# Exploring a minibinder for a Novosphingobium host attachment protein

The starting design is a helical minibinder of 72 residues, modelled against a host attachment protein from an unclassified Novosphingobium. The target sequence may cover just one domain of that protein.

Target: MLLPHAAVVVIVDGHGWSLLRNGGNETEPELHALPLPELVEHNHGSGGRHGSSSGGTSAHQMREDAHAAAVADWLNRQVAGHKLEHIVVIATPRTLGELRRHYTPAVERALVGELAKNLLGRQPQEVLQALRAPLQ

Starting binder: SEAQRLMALIATLFKYLFYYSDDELERNFPRMKRAYERLKALPISAEDRETHGEMYAYFKEHYEERMRRRAQ

Modelled complex:
Amino acid sequence: MLLPHAAVVVIVDGHGWSLLRNGGNETEPELHALPLPELVEHNHGSGGRHGSSSGGTSAHQMREDAHAAAVADWLNRQVAGHKLEHIVVIATPRTLGELRRHYTPAVERALVGELAKNLLGRQPQEVLQALRAPLQ
Amino acid sequence: SEAQRLMALIATLFKYLFYYSDDELERNFPRMKRAYERLKALPISAEDRETHGEMYAYFKEHYEERMRRRAQ
Repeated sequence: MLLPHAAVVVIVDGHGWSLLRNGGNETEPELHALPLPELVEHNHGSGGRHGSSSGGTSAHQMREDAHAAAVADWLNRQVAGHKLEHIVVIATPRTLGELRRHYTPAVERALVGELAKNLLGRQPQEVLQALRAPLQ
Repeated sequence: SEAQRLMALIATLFKYLFYYSDDELERNFPRMKRAYERLKALPISAEDRETHGEMYAYFKEHYEERMRRRAQ
């Protein structure tokens, strides 16, 4: 996929995330790390209200899903505020599914592409290679 | 290649998971399951196997939850 200038690459897994921005252009992309904002995780309307107290093994999964929701909420606000125009999301499959539950139509329109991979912690050059690799 | 077509199918079914009606979900789960079972029999990378296995597992979880709600 091609990255517009200033496109933001969001890399998310069940525990963390990172942000990169393309300081180059589509022909010569250059990804640079951005500082991470603080995520706001809300516990309203979820978090064990309906009988999940007996599901101790699911607490880990609920935390990962809440993390994805918080990242999606952040993306929704940034796009609504016109602070992001072009987004690429790279996430593990479950995280990607959970993010998609929460996207607004504006975020869906801002998505340049998605990649269902776990690339958190990879170097920018590795991320670029993954984004430009053809699907087989 | 057959592996590429199956991976593309699995990814597409996964992508649209939250847009299916109940009837569409009932039709698409057997397709997802057959595609994944066939993919497992092919020589693919460990990373591709893990990724598409996770897509299948997530799809199956949603399918089972929605069928339980429908039966109520």

The binder rests its first and third helices against a helical stretch of the target running from P93 to R101. Around that patch, it reaches the target's E108, K117 and C-terminal Q136.

All structures and changes in binding here come from computation, not measurement. Each variant makes one replacement in the parent, meaning the best design so far.

## What does T51L do in the third helix?

T51L is predicted to bind far worse. The binder's T51 only grazes target P93 and A116, and with leucine there the complex has no reliable pose. A larger, fully nonpolar side chain may not fit, though such faint contacts cannot settle the cause.

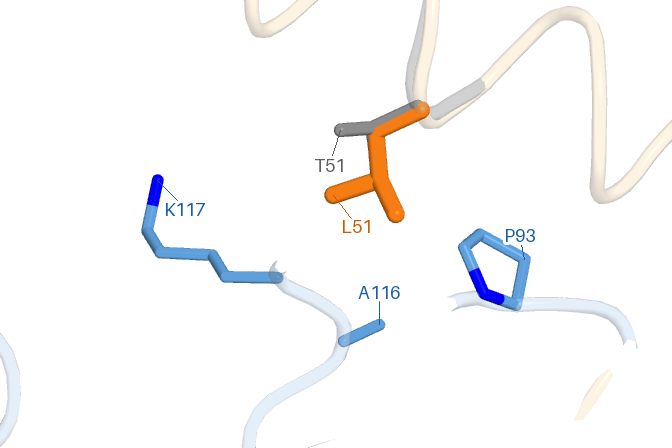
T51L laid onto the parent's pose near target P93, A116 and K117, with the old side chain gray, the new one orange and target residues blue. These views use one predicted model apiece and draw its polar contacts as dashes; a bond that most other predictions lack is treated as absent in the text.

## How does F18G fare in the first helix?

F18G leaves predicted affinity about the same. The phenylalanine lies against target R101, whereas glycine makes no lasting contact, and binder Q4 also stops packing against target Q136. The ring apparently contributes little, and the parent stays.

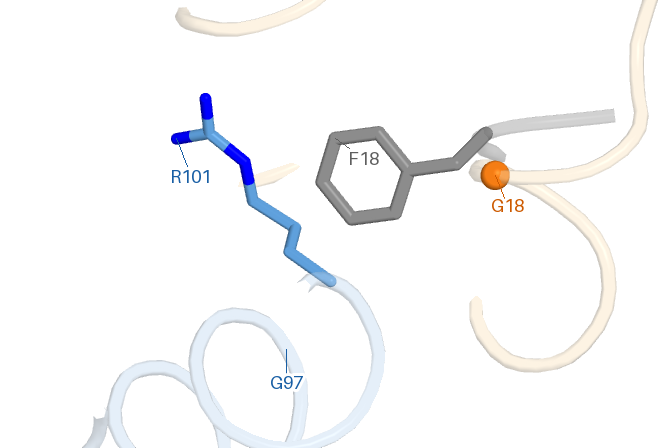
F18G beside target G97 and R101.

## What happens with Y58K?

Y58K brings a large predicted loss. From the third helix, the tyrosine covers target R94, G97 and E98 and hydrogen bonds to E98 and R101. With lysine, the binder finds no convincing placement. A flexible, positive chain is probably a poor substitute for a flat ring among these arginines.

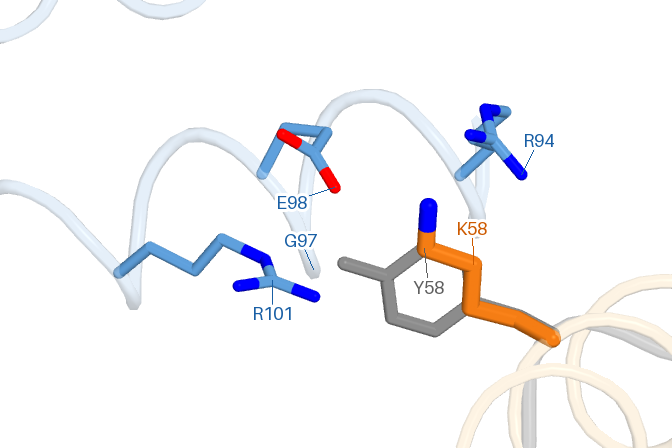
Y58K laid onto the parent's pose, with target R94, G97, E98 and R101.

## What about proline, with F18P?

F18P is predicted to be harmless, but no improvement. Proline touches target R100 in place of the phenylalanine's R101, and binder Q4 again loses its packing on target Q136. Proline and glycine both tend to disrupt helices, so this position seems unusually forgiving.

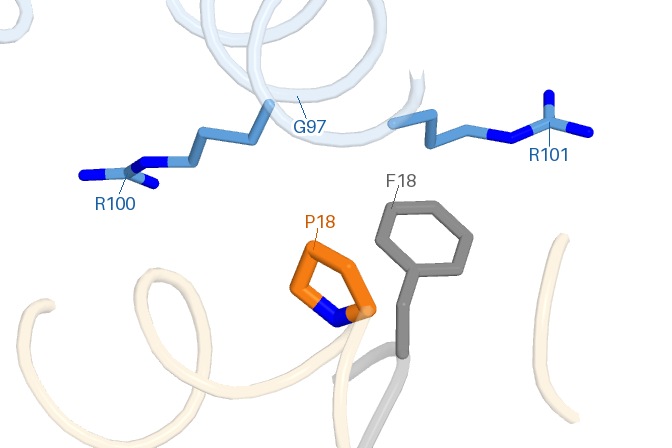
F18P near target G97, R100 and R101.

## Does Q4N change anything?

Predicted binding hardly moves with Q4N. Near the start of the first helix, the glutamine rests against target Q136 and hydrogen bonds to its backbone. The shorter asparagine keeps no stable contact, suggesting that this link to the target's tail is dispensable.

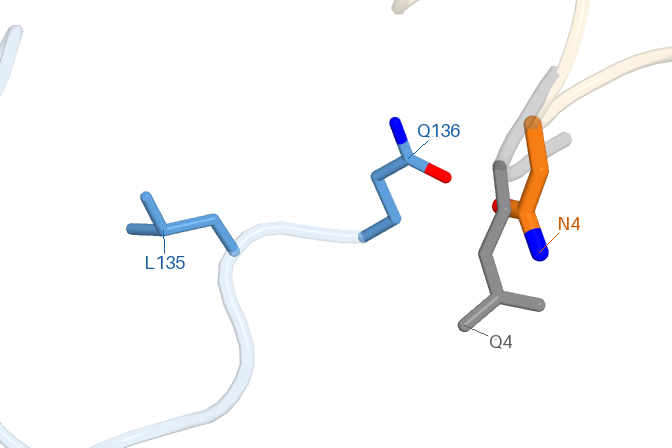
Q4N near target L135 and Q136.

## What is the effect of H62Q?

H62Q is predicted to bind better and becomes the parent. In the third helix, histidine only brushes target R101, while glutamine forms a hydrogen bond with it. The flexible side chain probably lets the amide oxygen reach the arginine's donor groups. The gain comes even though binder Q4 no longer packs against target Q136.

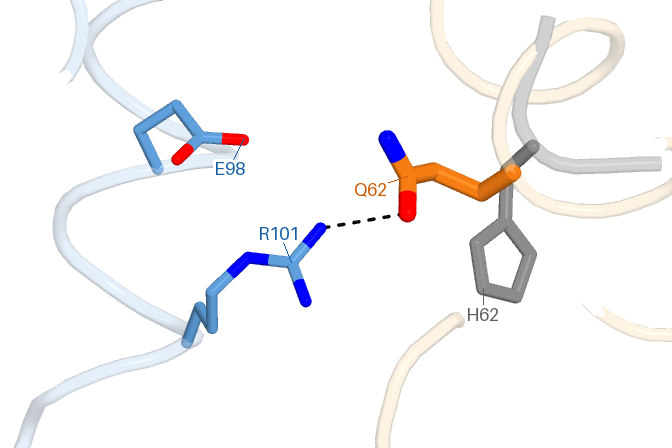
H62Q beside target E98 and R101.

## How does F18H compare?

F18H gives a predicted gain and is carried forward alongside H62Q. In this parent, the phenylalanine packs against target G97, R100 and R101. Histidine still lies against both arginines and adds a hydrogen bond to the backbone of G97, as does binder Y58.

Glycine has no side chain to shield its backbone, so a polar ring can approach closely. Since glycine and proline at binder position 18 made little difference, the benefit likely comes from the new hydrogen bonding more than from bulk.

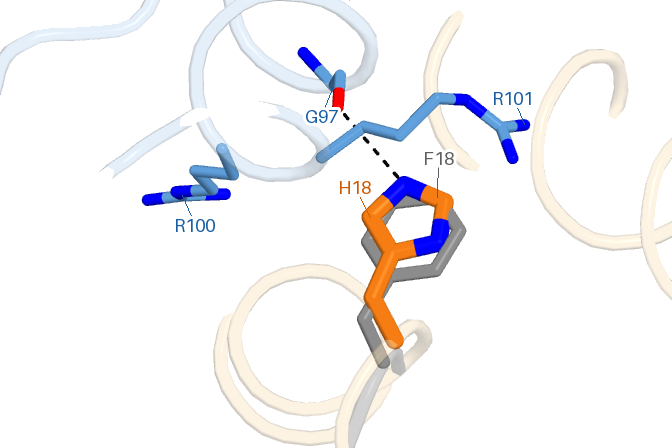
F18H with target G97, R100 and R101.

## What follows from F14K?

Predicted affinity is much lower with F14K. The first-helix phenylalanine sits over target P93 and G97, and the lysine variant has no dependable pose. That shallow surface suits a nonpolar ring and probably offers little to compensate a buried charge.

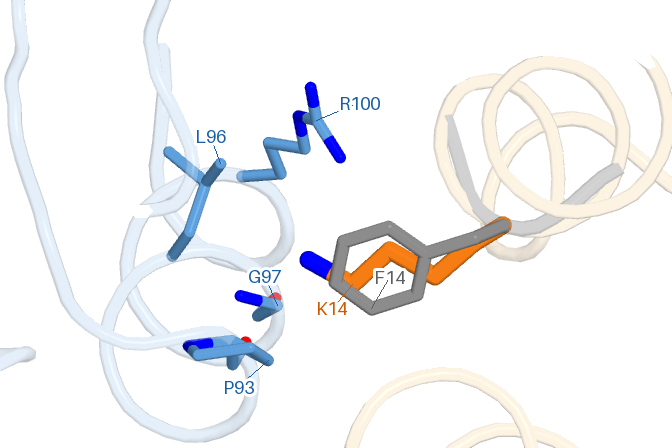
F14K laid onto the parent's pose, with target P93, L96, G97 and R100.

## And next door, K15F?

K15F is predicted to be very harmful. The lysine packs against target R100. Phenylalanine touches L96, R100 and E114, and its backbone hydrogen bonds to R100, but binder F14 loses contact with target G97. The new interactions may come at the price of unseating that neighbor.

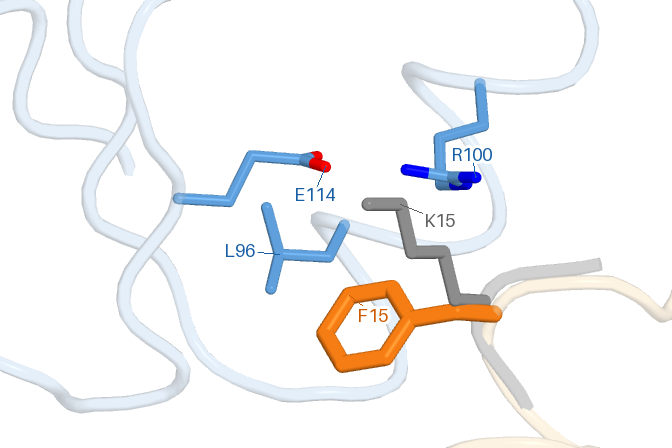
K15F among target L96, R100 and E114.

## What does Y58K do in the current parent?

With H18 and Q62 in place, Y58K is again predicted to bind far worse. Here the tyrosine lies across target R94, G97 and E98, hydrogen bonding to E98 and the G97 backbone. Lysine once more leaves the pose uncertain, so the carried replacements do not appear to make up for the tyrosine.

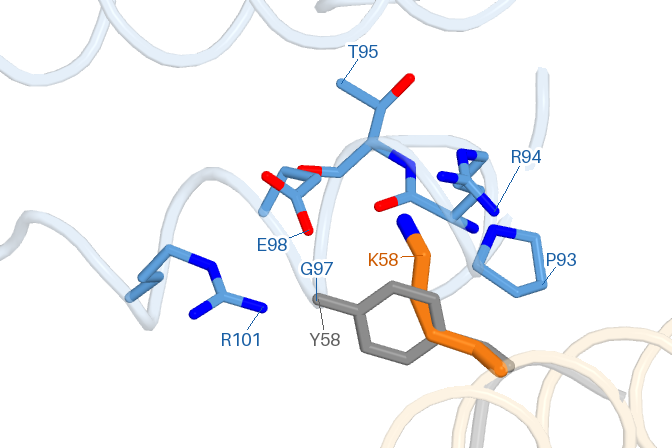
Y58K laid onto the current parent's pose, with target residues including R94, G97, E98 and R101.

## Where does M7Q lead?

M7Q is predicted to be neutral. This first-helix methionine has only a glancing contact with target Q136, and glutamine has no consistent partner. As with Q4N, little seems to depend on the target's tail.

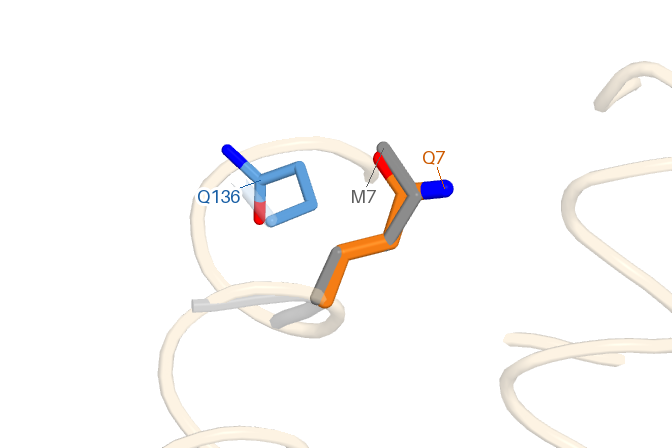
M7Q near target Q136.

## How does the design respond to M55W?

The predicted loss from M55W is large. Methionine in the third helix packs against target P93, while the tryptophan variant cannot be placed with confidence. Methionine can bend around a proline ring, and the broad, rigid indole is probably too big for the space.

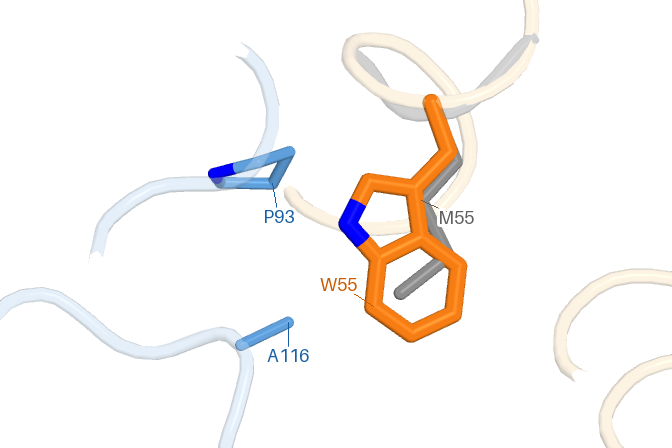
M55W laid onto the parent's pose near target P93 and A116.

## What comes of E61Q?

E61Q is predicted to bind about as well as the parent, which is retained. The third-helix glutamate forms a salt bridge with target R94 and a hydrogen bond with target T57. Glutamine hydrogen bonds to R94 and to the target's own Q61, so a neutral polar group seems sufficient.

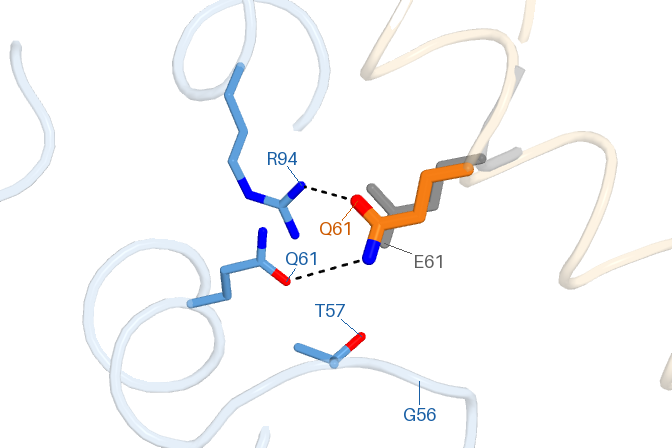
Binder E61Q with target T57, Q61 and R94.

## What does an acid do, in K15D?

K15D lowers predicted affinity. Aspartate turns the lysine's packing against target R100 into a salt bridge, but binder F14 comes off target G97 and binder Y19 loses its hydrogen bond to target E108. The charge pair apparently fails to repay the disruption along the first helix.

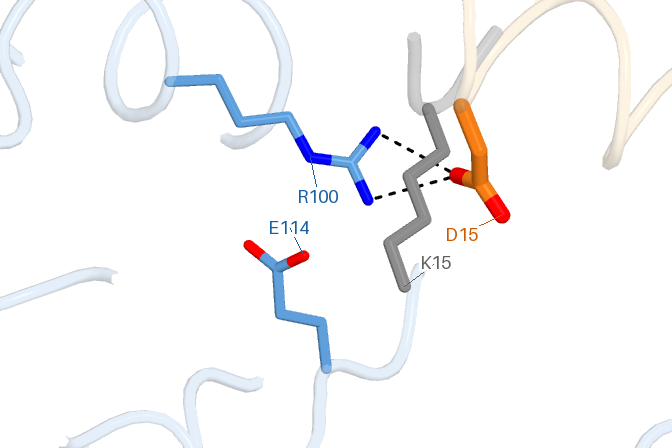
K15D near target R100 and E114.

## How does E47W perform?

E47W is predicted to be harmful. The third-helix glutamate forms a salt bridge with K117 in a target loop, whereas tryptophan merely skims K117 and N118. The likely cost is trading complementary charges for a ring with little to rest on.

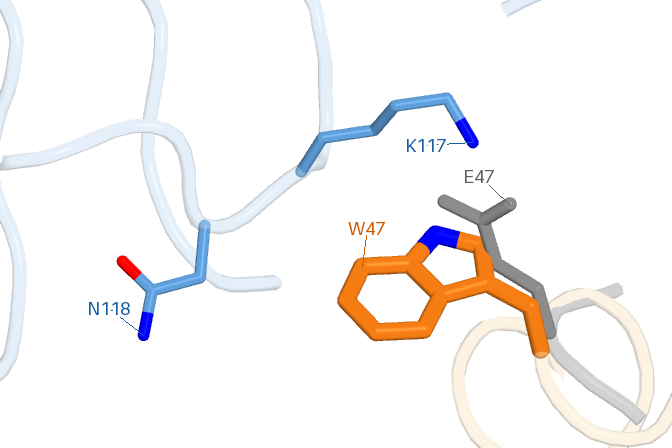
E47W beside target K117 and N118.

## What about K15Y?

K15Y also gives a predicted loss. Where lysine lies along target R100, tyrosine hydrogen bonds to it through its own backbone, reaches A116 and L135, and hydrogen bonds to the A116 backbone. Meanwhile, binder F14 loses target G97, and binder H18 loses both its G97 hydrogen bond and its packing against R101.

Every replacement tried at position 15 separates F14 from G97. This suggests that lysine matters by letting the first helix sit properly.

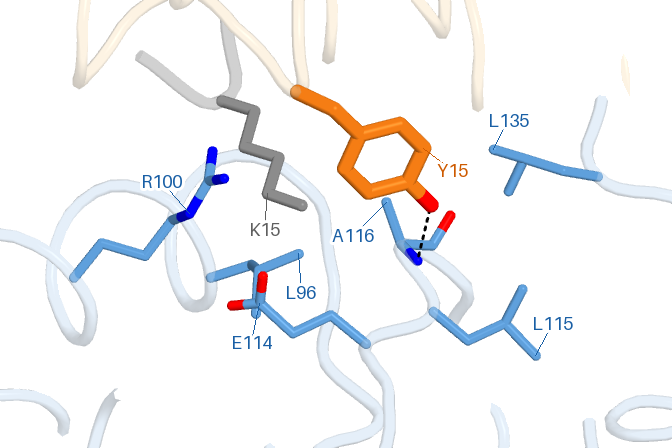
K15Y with target residues including R100, A116 and L135.

## What difference does Y58F make?

Y58F is predicted to bind much worse. Phenylalanine, lacking only the hydroxyl, still packs against target R94 and G97, but loses contact with E98 and the hydrogen bond to the G97 backbone. Binder H18 also gives up its G97 hydrogen bond and R101 packing, although F14 gains contact with target R100. Taken with Y58K, this suggests the site needs tyrosine's combination of ring and hydroxyl.

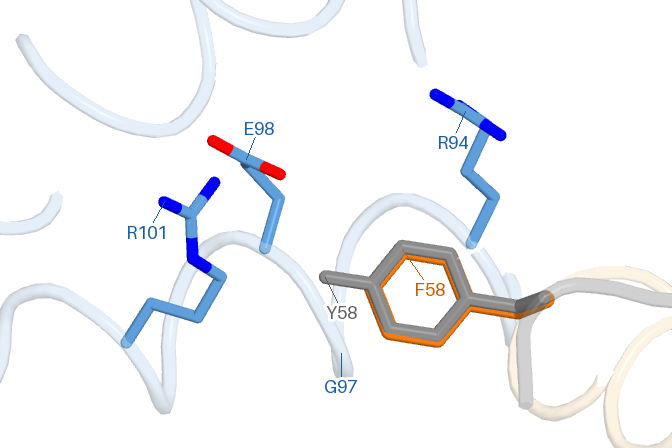
Y58F with target R94, G97, E98 and R101.

## What is the effect of Y19K?

Y19K is predicted to be helpful and is kept. The first-helix tyrosine packs against target E108 and hydrogen bonds to it, while lysine forms a salt bridge. A long, positive side chain plausibly suits this acidic residue better than a neutral ring does.

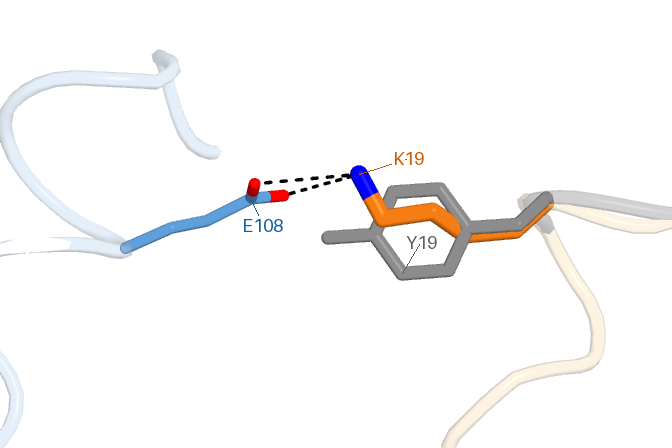
Y19K beside target E108.

## The resulting design

The best design is F18H + Y19K + H62Q. It is predicted to bind far better than the starting design, and its interface is modelled with confidence.

Final binder: SEAQRLMALIATLFKYLHKYSDDELERNFPRMKRAYERLKALPISAEDRETHGEMYAYFKEQYEERMRRRAQ

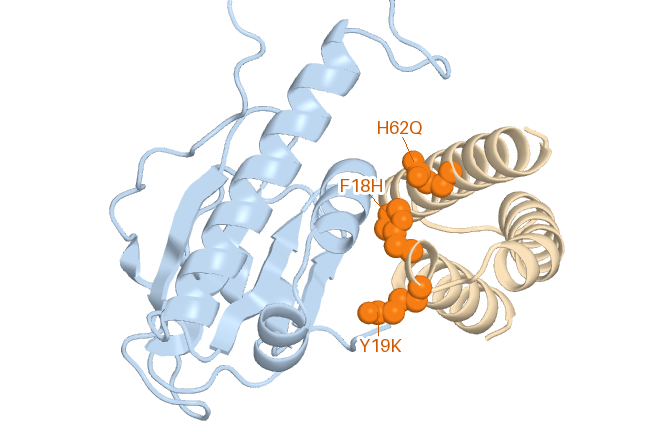
The whole final complex, with the target pale blue, the binder pale orange and side chains that differ from the start as orange spheres.

## What this target wants from a binder

The predictions favor close packing over the target's P93 and G97, with the nonpolar ring of binder F14, the flexible M55 and a tyrosine at 58 that hydrogen bonds to target G97 and E98. They disfavor lysine at 14 or 58, removal of the Y58 hydroxyl, and the bulkier T51L and M55W.

Around that core, they favor well-matched polar side chains on the binder: histidine at 18 for the target's G97 backbone, glutamine at 62 for R101, lysine at 19 for E108 and glutamate at 47 for K117. Either glutamate or glutamine at 61 suits target R94, while binder positions 4 and 7 appear to matter little.

Finally, they favor keeping binder K15 against target R100. Aromatic and acidic replacements there create new contacts yet lower predicted affinity, so avoid adding an interaction at the expense of how its neighbors sit.